# Substitutions in a nanobody against a topoisomerase I zinc-finger domain

The starting design was a 116-residue nanobody (VHH) that sat across strands and loops of the C-terminal zinc-finger domain of DNA topoisomerase I from Vibrionaceae. All structures and binding effects described here, however plausible, were computed rather than measured.

Target sequence: MFIGCESYPECHYIAHMDEEQPQKQIACPACSKGNLVERKSRYGKVFHACDSYPKCDFALNTEPVEGECQECGFKLLTKKKSGLVCADRKCQAVQK

Starting nanobody: EVQLVESGGGLVQAGGSLRLFCAASGFTFSYYDMAWLRQAPGKRREWVALIDDEGDTYYADSVKDRFTISRDNAKNTVSLQMNSLKPEDTAIYFCARDDVARIDLWGQGTQVTVSS

Structure prediction before any mutation:
Amino acid sequence: MFIGCESYPECHYIAHMDEEQPQKQIACPACSKGNLVERKSRYGKVFHACDSYPKCDFALNTEPVEGECQECGFKLLTKKKSGLVCADRKCQAVQK
Amino acid sequence: EVQLVESGGGLVQAGGSLRLFCAASGFTFSYYDMAWLRQAPGKRREWVALIDDEGDTYYADSVKDRFTISRDNAKNTVSLQMNSLKPEDTAIYFCARDDVARIDLWGQGTQVTVSS
């Protein structure tokens, strides 16, 4: 059963978050106070979001990878089919 | 100007097919997931299909195997092929930009009417 949210930017829908943290925590690159957690969208797509949502709305569709972007210095990368990419939406430079 | 413009709607008989198009402008199209949503008279807007920036597709159960979403990053377009249409598919269909599970841009919509 899905319980919909009409106030999307500030609403947390029912998510399949793993309450346990079996792996290394990755700090949120946007706010430095939160960590990234896995969530599942309405259509079943896995994404990663800052656990300080809605105060921090950083989110990422693909696997976060610790590292620094060679082009802009943003402190998170992500793994895509095209390779390792800057996790900053405004950059998205492919590394190496 | 950042815009999404839908086209291809119309009247079609039940069992028929229709292809919707969405033209995007004013932003880097290949960076975003794109979606189709629909709103039937008197109902809330619901998600129909999503295609992510890497080409993977997701469908609502009610349209799975009848609808196909696709995108052309060279032309900044997303389309929805709708086959085996039913009267309950009657709705205004909206193209939308999805930024990591959040719709932040909508088109004006195109009407699809499926007659029995």

Numbering is sequential along each chain and follows no antibody scheme. In the nanobody's first binding loop, CDR1, Tyr31 rested against target Gln92 and Asp33 hydrogen-bonded to target Asn61. CDR2 was acidic, and its Asp52, Asp53 and Asp56 formed salt bridges with target Lys45, Lys80 and Lys81, respectively. The binder's Trp47, Leu50 and Tyr58 gathered around target Tyr43.

In CDR3, Asp99 paired with target Arg89, and Val100 lay on a target patch made of Phe47, Ala59, Leu60 and Asn61. Binder Ala101 also touched that phenylalanine, while Arg102 reached target Tyr53 and Asp57.

## Step 1: p.Leu50Asp

The substitution p.Leu50Asp was predicted to be strongly deleterious relative to the starting design. This CDR2 position traded packing against target Tyr43 for a salt bridge to target Lys45. The pose shifted, and binder Asp52 lost its own bridge to that lysine. The new charge therefore seemed merely to replace an existing pairing, at the cost of a hydrophobic contact.

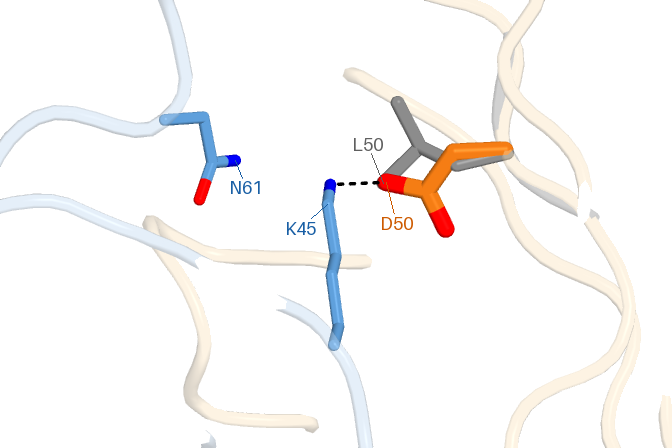
The p.Leu50Asp site, with the old binder laid onto the new pose, the old side chain gray, the new one orange, and target Lys45 and Asn61 blue. These views use one predicted model apiece and draw its polar contacts as dashes; the text follows the consensus of the predictions, so the two can differ.

## Step 2: p.Tyr31Asp/p.Asp33Tyr/p.Val100Ile

Predicted affinity decreased sharply with p.Tyr31Asp/p.Asp33Tyr/p.Val100Ile. As the binder moved, its Asp31 only grazed target Gln92, Tyr33 packed against target Lys45 and Asn61 without the former hydrogen bond, and Ile100 missed target Phe47. Any of these losses could have contributed.

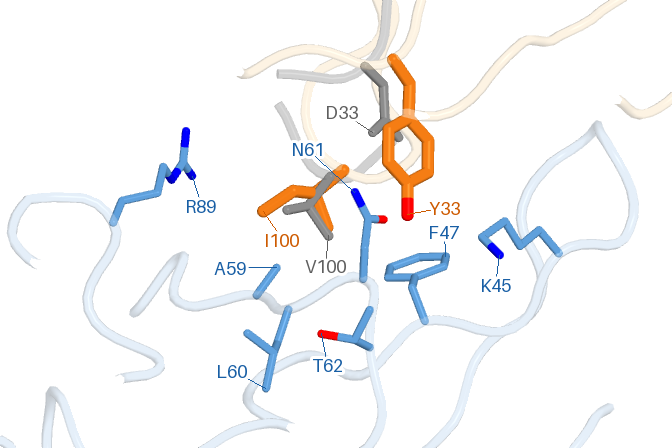
The p.Val100Ile/p.Asp33Tyr substitutions with target Lys45, Phe47 and Asn61.

## Step 3: p.Ala101Gly

In CDR3, p.Ala101Gly was predicted to be damaging. Alanine's contact with target Phe47 disappeared, and in the altered pose glycine scarcely reached target Tyr43. Removing a methyl group probably cost packing, and glycine may also have loosened the loop.

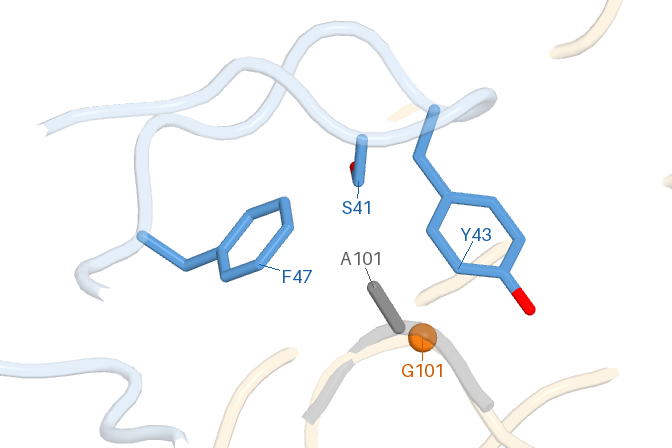
The p.Ala101Gly site beside target Ser41, Tyr43 and Phe47.

## Step 4: p.Tyr31Met/p.Val100Ile/p.Arg102Val

The combination p.Tyr31Met/p.Val100Ile/p.Arg102Val was predicted to be neutral and was not kept. Binder Met31 and Ile100 retained their predecessors' partners despite a change in pose. Position 102 exchanged polar bonds to target Tyr53 and Asp57 for packing against target Phe2, suggesting that those bonds were replaceable in this setting.

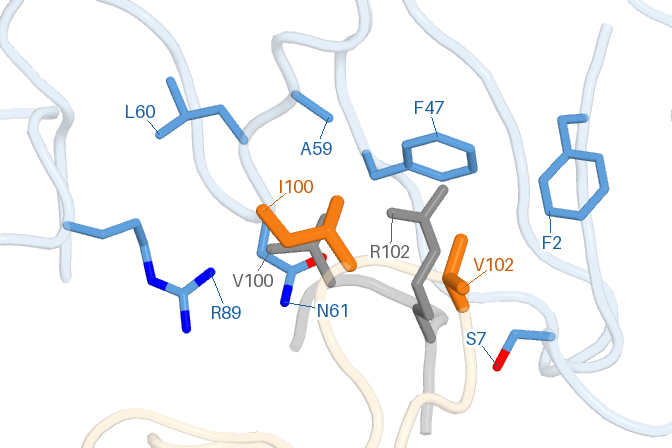
The p.Val100Ile/p.Arg102Val substitutions with target Phe2, Phe47 and Ala59.

## Step 5: p.Asp33Tyr/p.Glu54Ile/p.Val100Thr

With p.Asp33Tyr/p.Glu54Ile/p.Val100Thr, predicted affinity decreased greatly. The binder could not be placed reliably, so contacts could not explain the result. Removing acidic side chains opposite a basic surface was one possible cause.

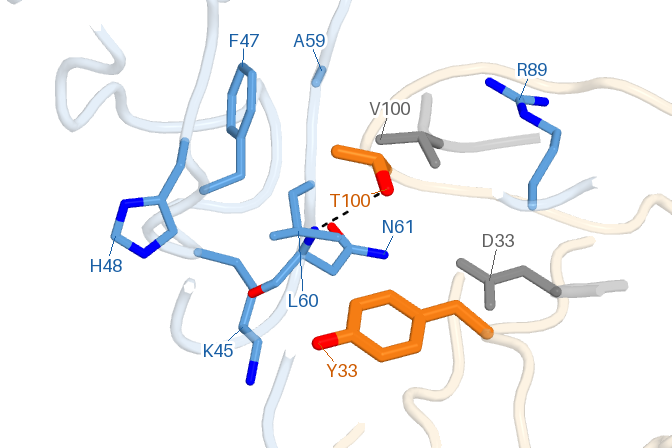
The p.Val100Thr/p.Asp33Tyr substitutions with target Lys45, Phe47 and Asn61.

## Step 6: p.Tyr58Asp

The CDR2 substitution p.Tyr58Asp was predicted to be deleterious. Tyrosine had lain against target Tyr43 and Lys45, whereas aspartate offered only a salt bridge to the lysine. As in step 1, the binder shifted and its Asp52 lost that partner, which suggested competition between the acids.

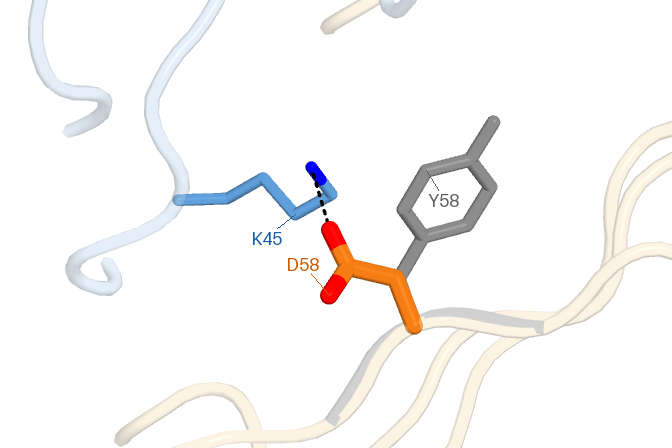
The p.Tyr58Asp site and target Lys45, with the old binder laid onto the new pose.

## Step 7: p.Val100Ile

On its own, p.Val100Ile was predicted to be tolerated, with no gain over the starting design. Isoleucine covered the same patch as valine and also reached target Arg89. Its extra carbon apparently fitted but added little, and valine stayed.

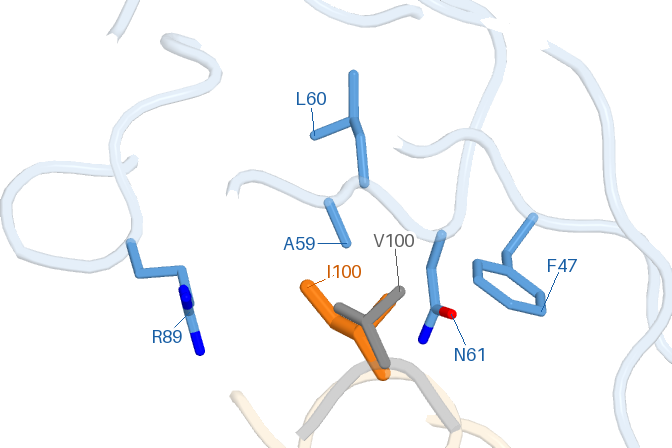
The p.Val100Ile site among target Phe47, Ala59, Leu60, Asn61 and Arg89.

## Step 8: p.Tyr58Leu

Predicted affinity was essentially unchanged by p.Tyr58Leu, which was not carried forward. Leucine kept contact with target Lys45 but lost target Tyr43. New contacts, including a bridge from binder Asp33 to that lysine, may have compensated. Together with step 6, this suggested that position 58 needed some packing surface, though not necessarily a ring.

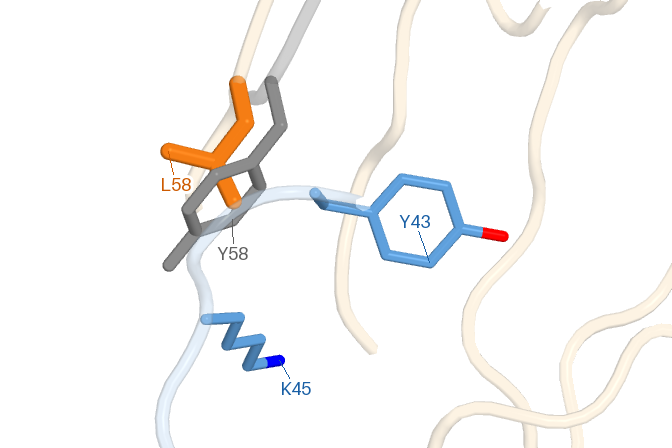
The p.Tyr58Leu site with target Tyr43 and Lys45.

## Step 9: p.Val100Tyr

The substitution p.Val100Tyr was predicted to be damaging. Tyrosine gained a hydrogen bond to target Arg89 but left target Phe47 as the pose changed. The ring was probably too bulky for valine's place, and added contacts elsewhere did not make up the difference.

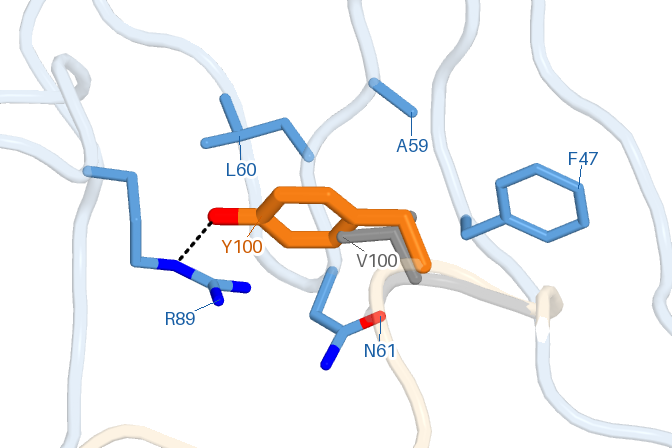
The p.Val100Tyr site with target Phe47, Ala59 and Arg89.

## Step 10: p.Val100Lys

Predicted affinity decreased with p.Val100Lys. Of valine's target partners, lysine kept only Ala59, and the shifted binder also lost the contact between its Tyr58 and target Tyr43. The new positive charge lay near target Arg89, so repulsion probably compounded the poorer packing.

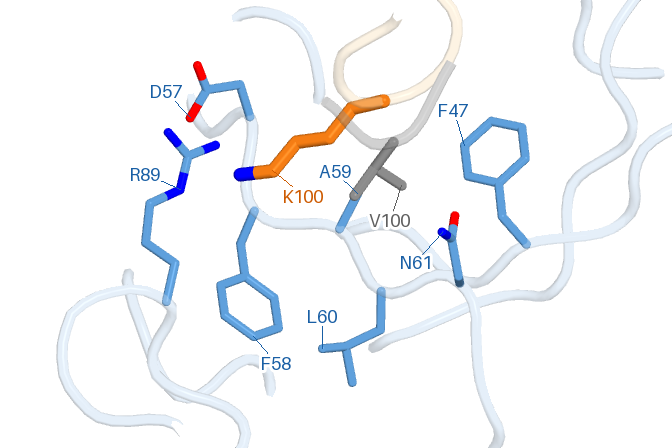
The p.Val100Lys site with target Phe47, Asp57, Ala59 and Arg89.

## Step 11: p.Tyr31Asn/p.Glu54Lys/p.Val100Ile

Together, p.Tyr31Asn/p.Glu54Lys/p.Val100Ile were predicted to be severely deleterious. Binder Glu54 had nestled against target Lys80 and Lys81, but its replacement found no stable partner. In the rearranged complex, binder Asn31 bonded to target Ser82, Ile100 lost target Phe47, and binder Asp53 and Asp56 lost their salt bridges. Charge reversal beside the lysines was a plausible cause, although it was never tested alone.

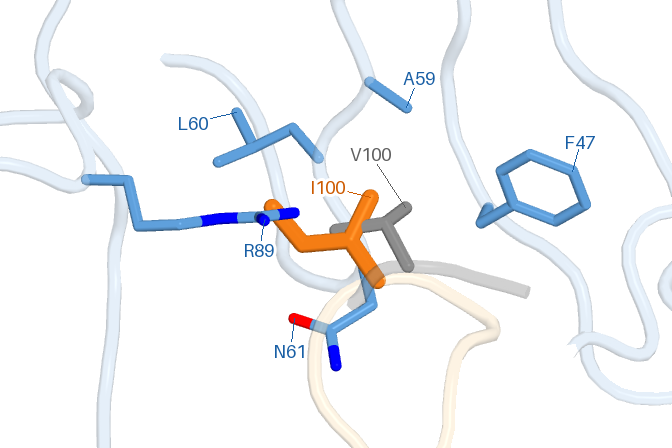
The p.Val100Ile site with target Phe47, Leu60 and Arg89.

## Step 12: p.Asp99Trp

The CDR3 substitution p.Asp99Trp was predicted to be beneficial, and this variant replaced the start as the best design so far. Tryptophan gave up the salt bridge to target Arg89 and packed against it instead, as aromatic rings often do with arginine. That arginine also gained a hydrogen bond from binder Tyr32 and a bridge from binder Asp104. These gains apparently outweighed its new proximity to the binder's positive Arg97.

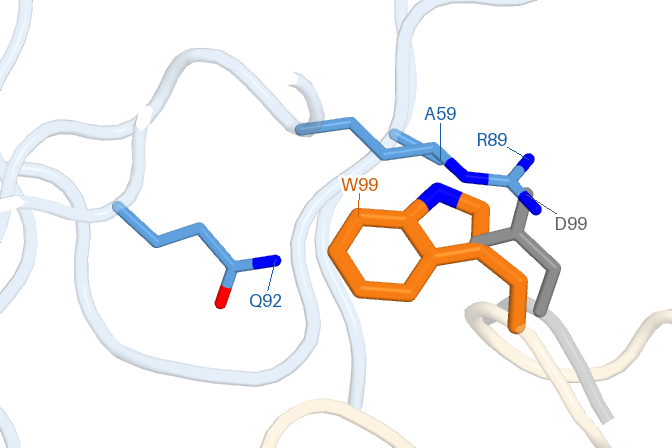
The p.Asp99Trp site with target Ala59, Arg89 and Gln92.

## Step 13: p.Val100Ile

In the design carrying Trp99, p.Val100Ile was predicted to be highly damaging. Isoleucine kept target Phe47, Ala59 and Leu60 and lost Asn61, a small change that hardly explained the outcome. The same substitution had been neutral in step 7, so the neighbouring tryptophan may have left less room. Tolerance in one background need not transfer to another.

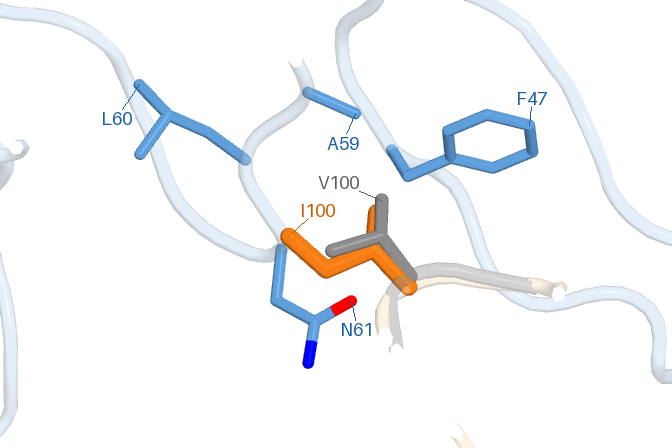
The p.Val100Ile site with target Phe47, Ala59, Leu60 and Asn61, the old binder laid onto the new pose.

## Step 14: p.Tyr32Ile/p.Asp33Glu/p.Val100Thr

A large decrease in predicted affinity followed p.Tyr32Ile/p.Asp33Glu/p.Val100Thr. Binder Glu33 preserved the hydrogen bond to target Asn61, and Thr100 added its own while keeping valine's contacts. However, the pose moved, and binder positions 32 and 104 both lost target Arg89. Disruption around that arginine may have mattered, as may threonine's polarity on a largely nonpolar patch.

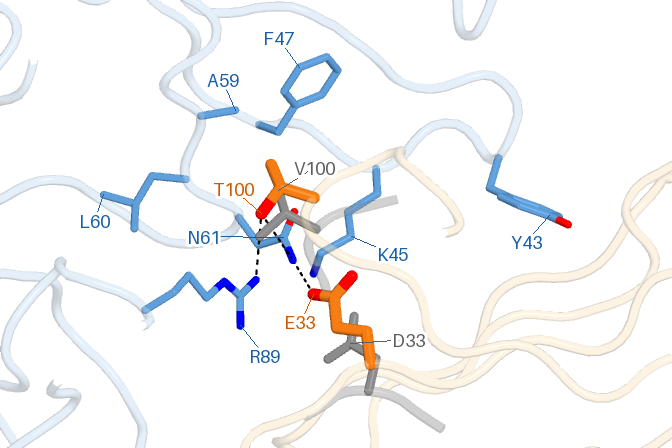
The p.Val100Thr/p.Asp33Glu substitutions with target Phe47, Asn61 and Arg89.

## Step 15: p.Tyr31Val

In CDR1, p.Tyr31Val was predicted to be advantageous, and it joined Trp99 in the best design so far. Valine still touched target Gln92 but lacked the hydrogen bond that tyrosine had by then formed to the backbone of target Cys91. The contacts did not explain the gain.

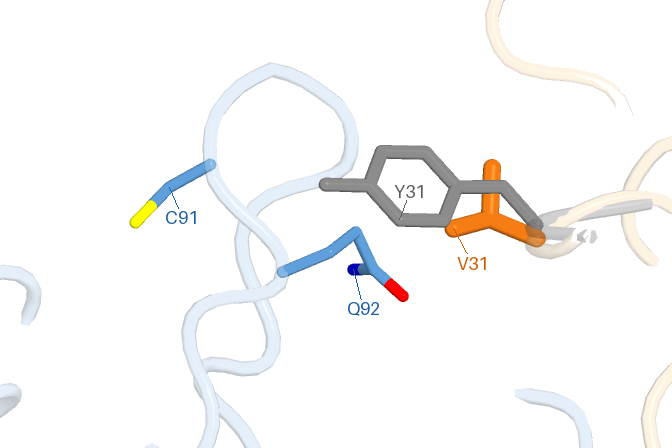
The p.Tyr31Val site with target Cys91 and Gln92.

## Step 16: p.Leu50Met/p.Asp52Gly/p.Asp98Leu

Predicted affinity increased with p.Leu50Met/p.Asp52Gly/p.Asp98Leu, and all three were kept. Binder Met50 held target Tyr43 and extended to target Lys45, while binder Leu98 lay against that tyrosine without aspartate's hydrogen bond. Glycine surrendered position 52's bridge to target Lys45, but binder Asp53 and Asp56 took up the pairing, the latter leaving target Lys81. A more hydrophobic setting for the tyrosine, with the lysine still paired, may have helped, though no single substitution could be credited.

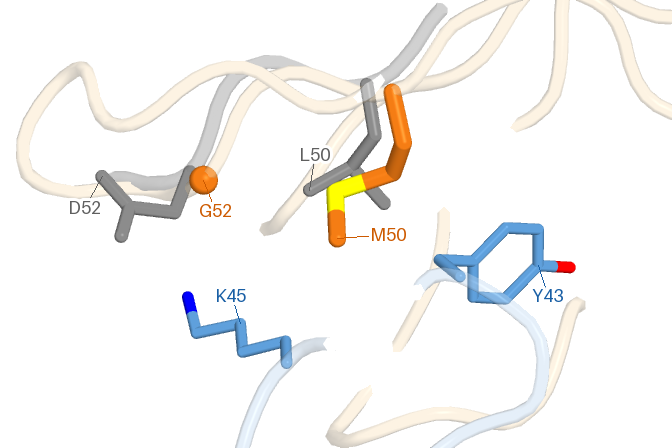
The p.Leu50Met/p.Asp52Gly substitutions with target Tyr43 and Lys45.

## The resulting design and what this target wants

The best design overall carried p.Tyr31Val/p.Leu50Met/p.Asp52Gly/p.Asp98Leu/p.Asp99Trp. It was predicted to be far better than the start, and its interface was modelled with confidence.

Final nanobody: EVQLVESGGGLVQAGGSLRLFCAASGFTFSVYDMAWLRQAPGKRREWVAMIGDEGDTYYADSVKDRFTISRDNAKNTVSLQMNSLKPEDTAIYFCARLWVARIDLWGQGTQVTVSS

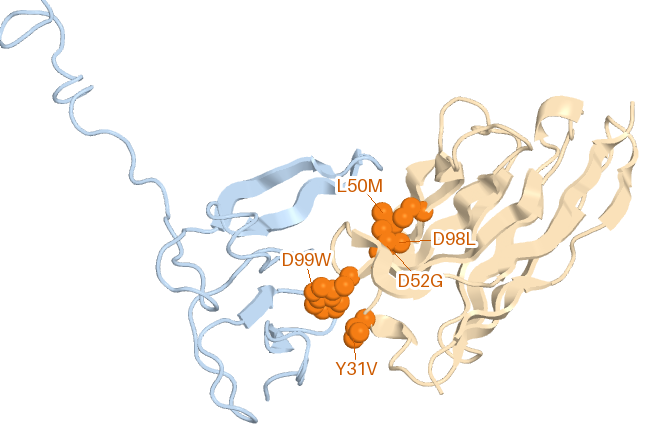
The whole final complex, with the target pale blue, the binder pale orange and side chains that differ from the start as orange spheres.

The predictions favored aromatic or hydrophobic side chains around target Tyr43, supplied by binder Trp47, Met50, Tyr58 and Leu98. They also favored compact nonpolar residues against target Phe47, namely binder Val100 and Ala101. Target Arg89 was best served by tryptophan at binder position 99, supported by polar bonds from Tyr32 and Asp104. Acids at binder positions 33, 53, 54 and 56 complemented the target's lysines, and valine at position 31 sufficed against target Gln92.

The predictions disfavored aspartate at binder positions 50 and 58, even when it formed a salt bridge, and glycine at 101. At position 100 they disfavored tyrosine, lysine and, once Trp99 was present, even isoleucine. A positive charge at binder position 54 also looked risky, though that evidence came only from combined substitutions.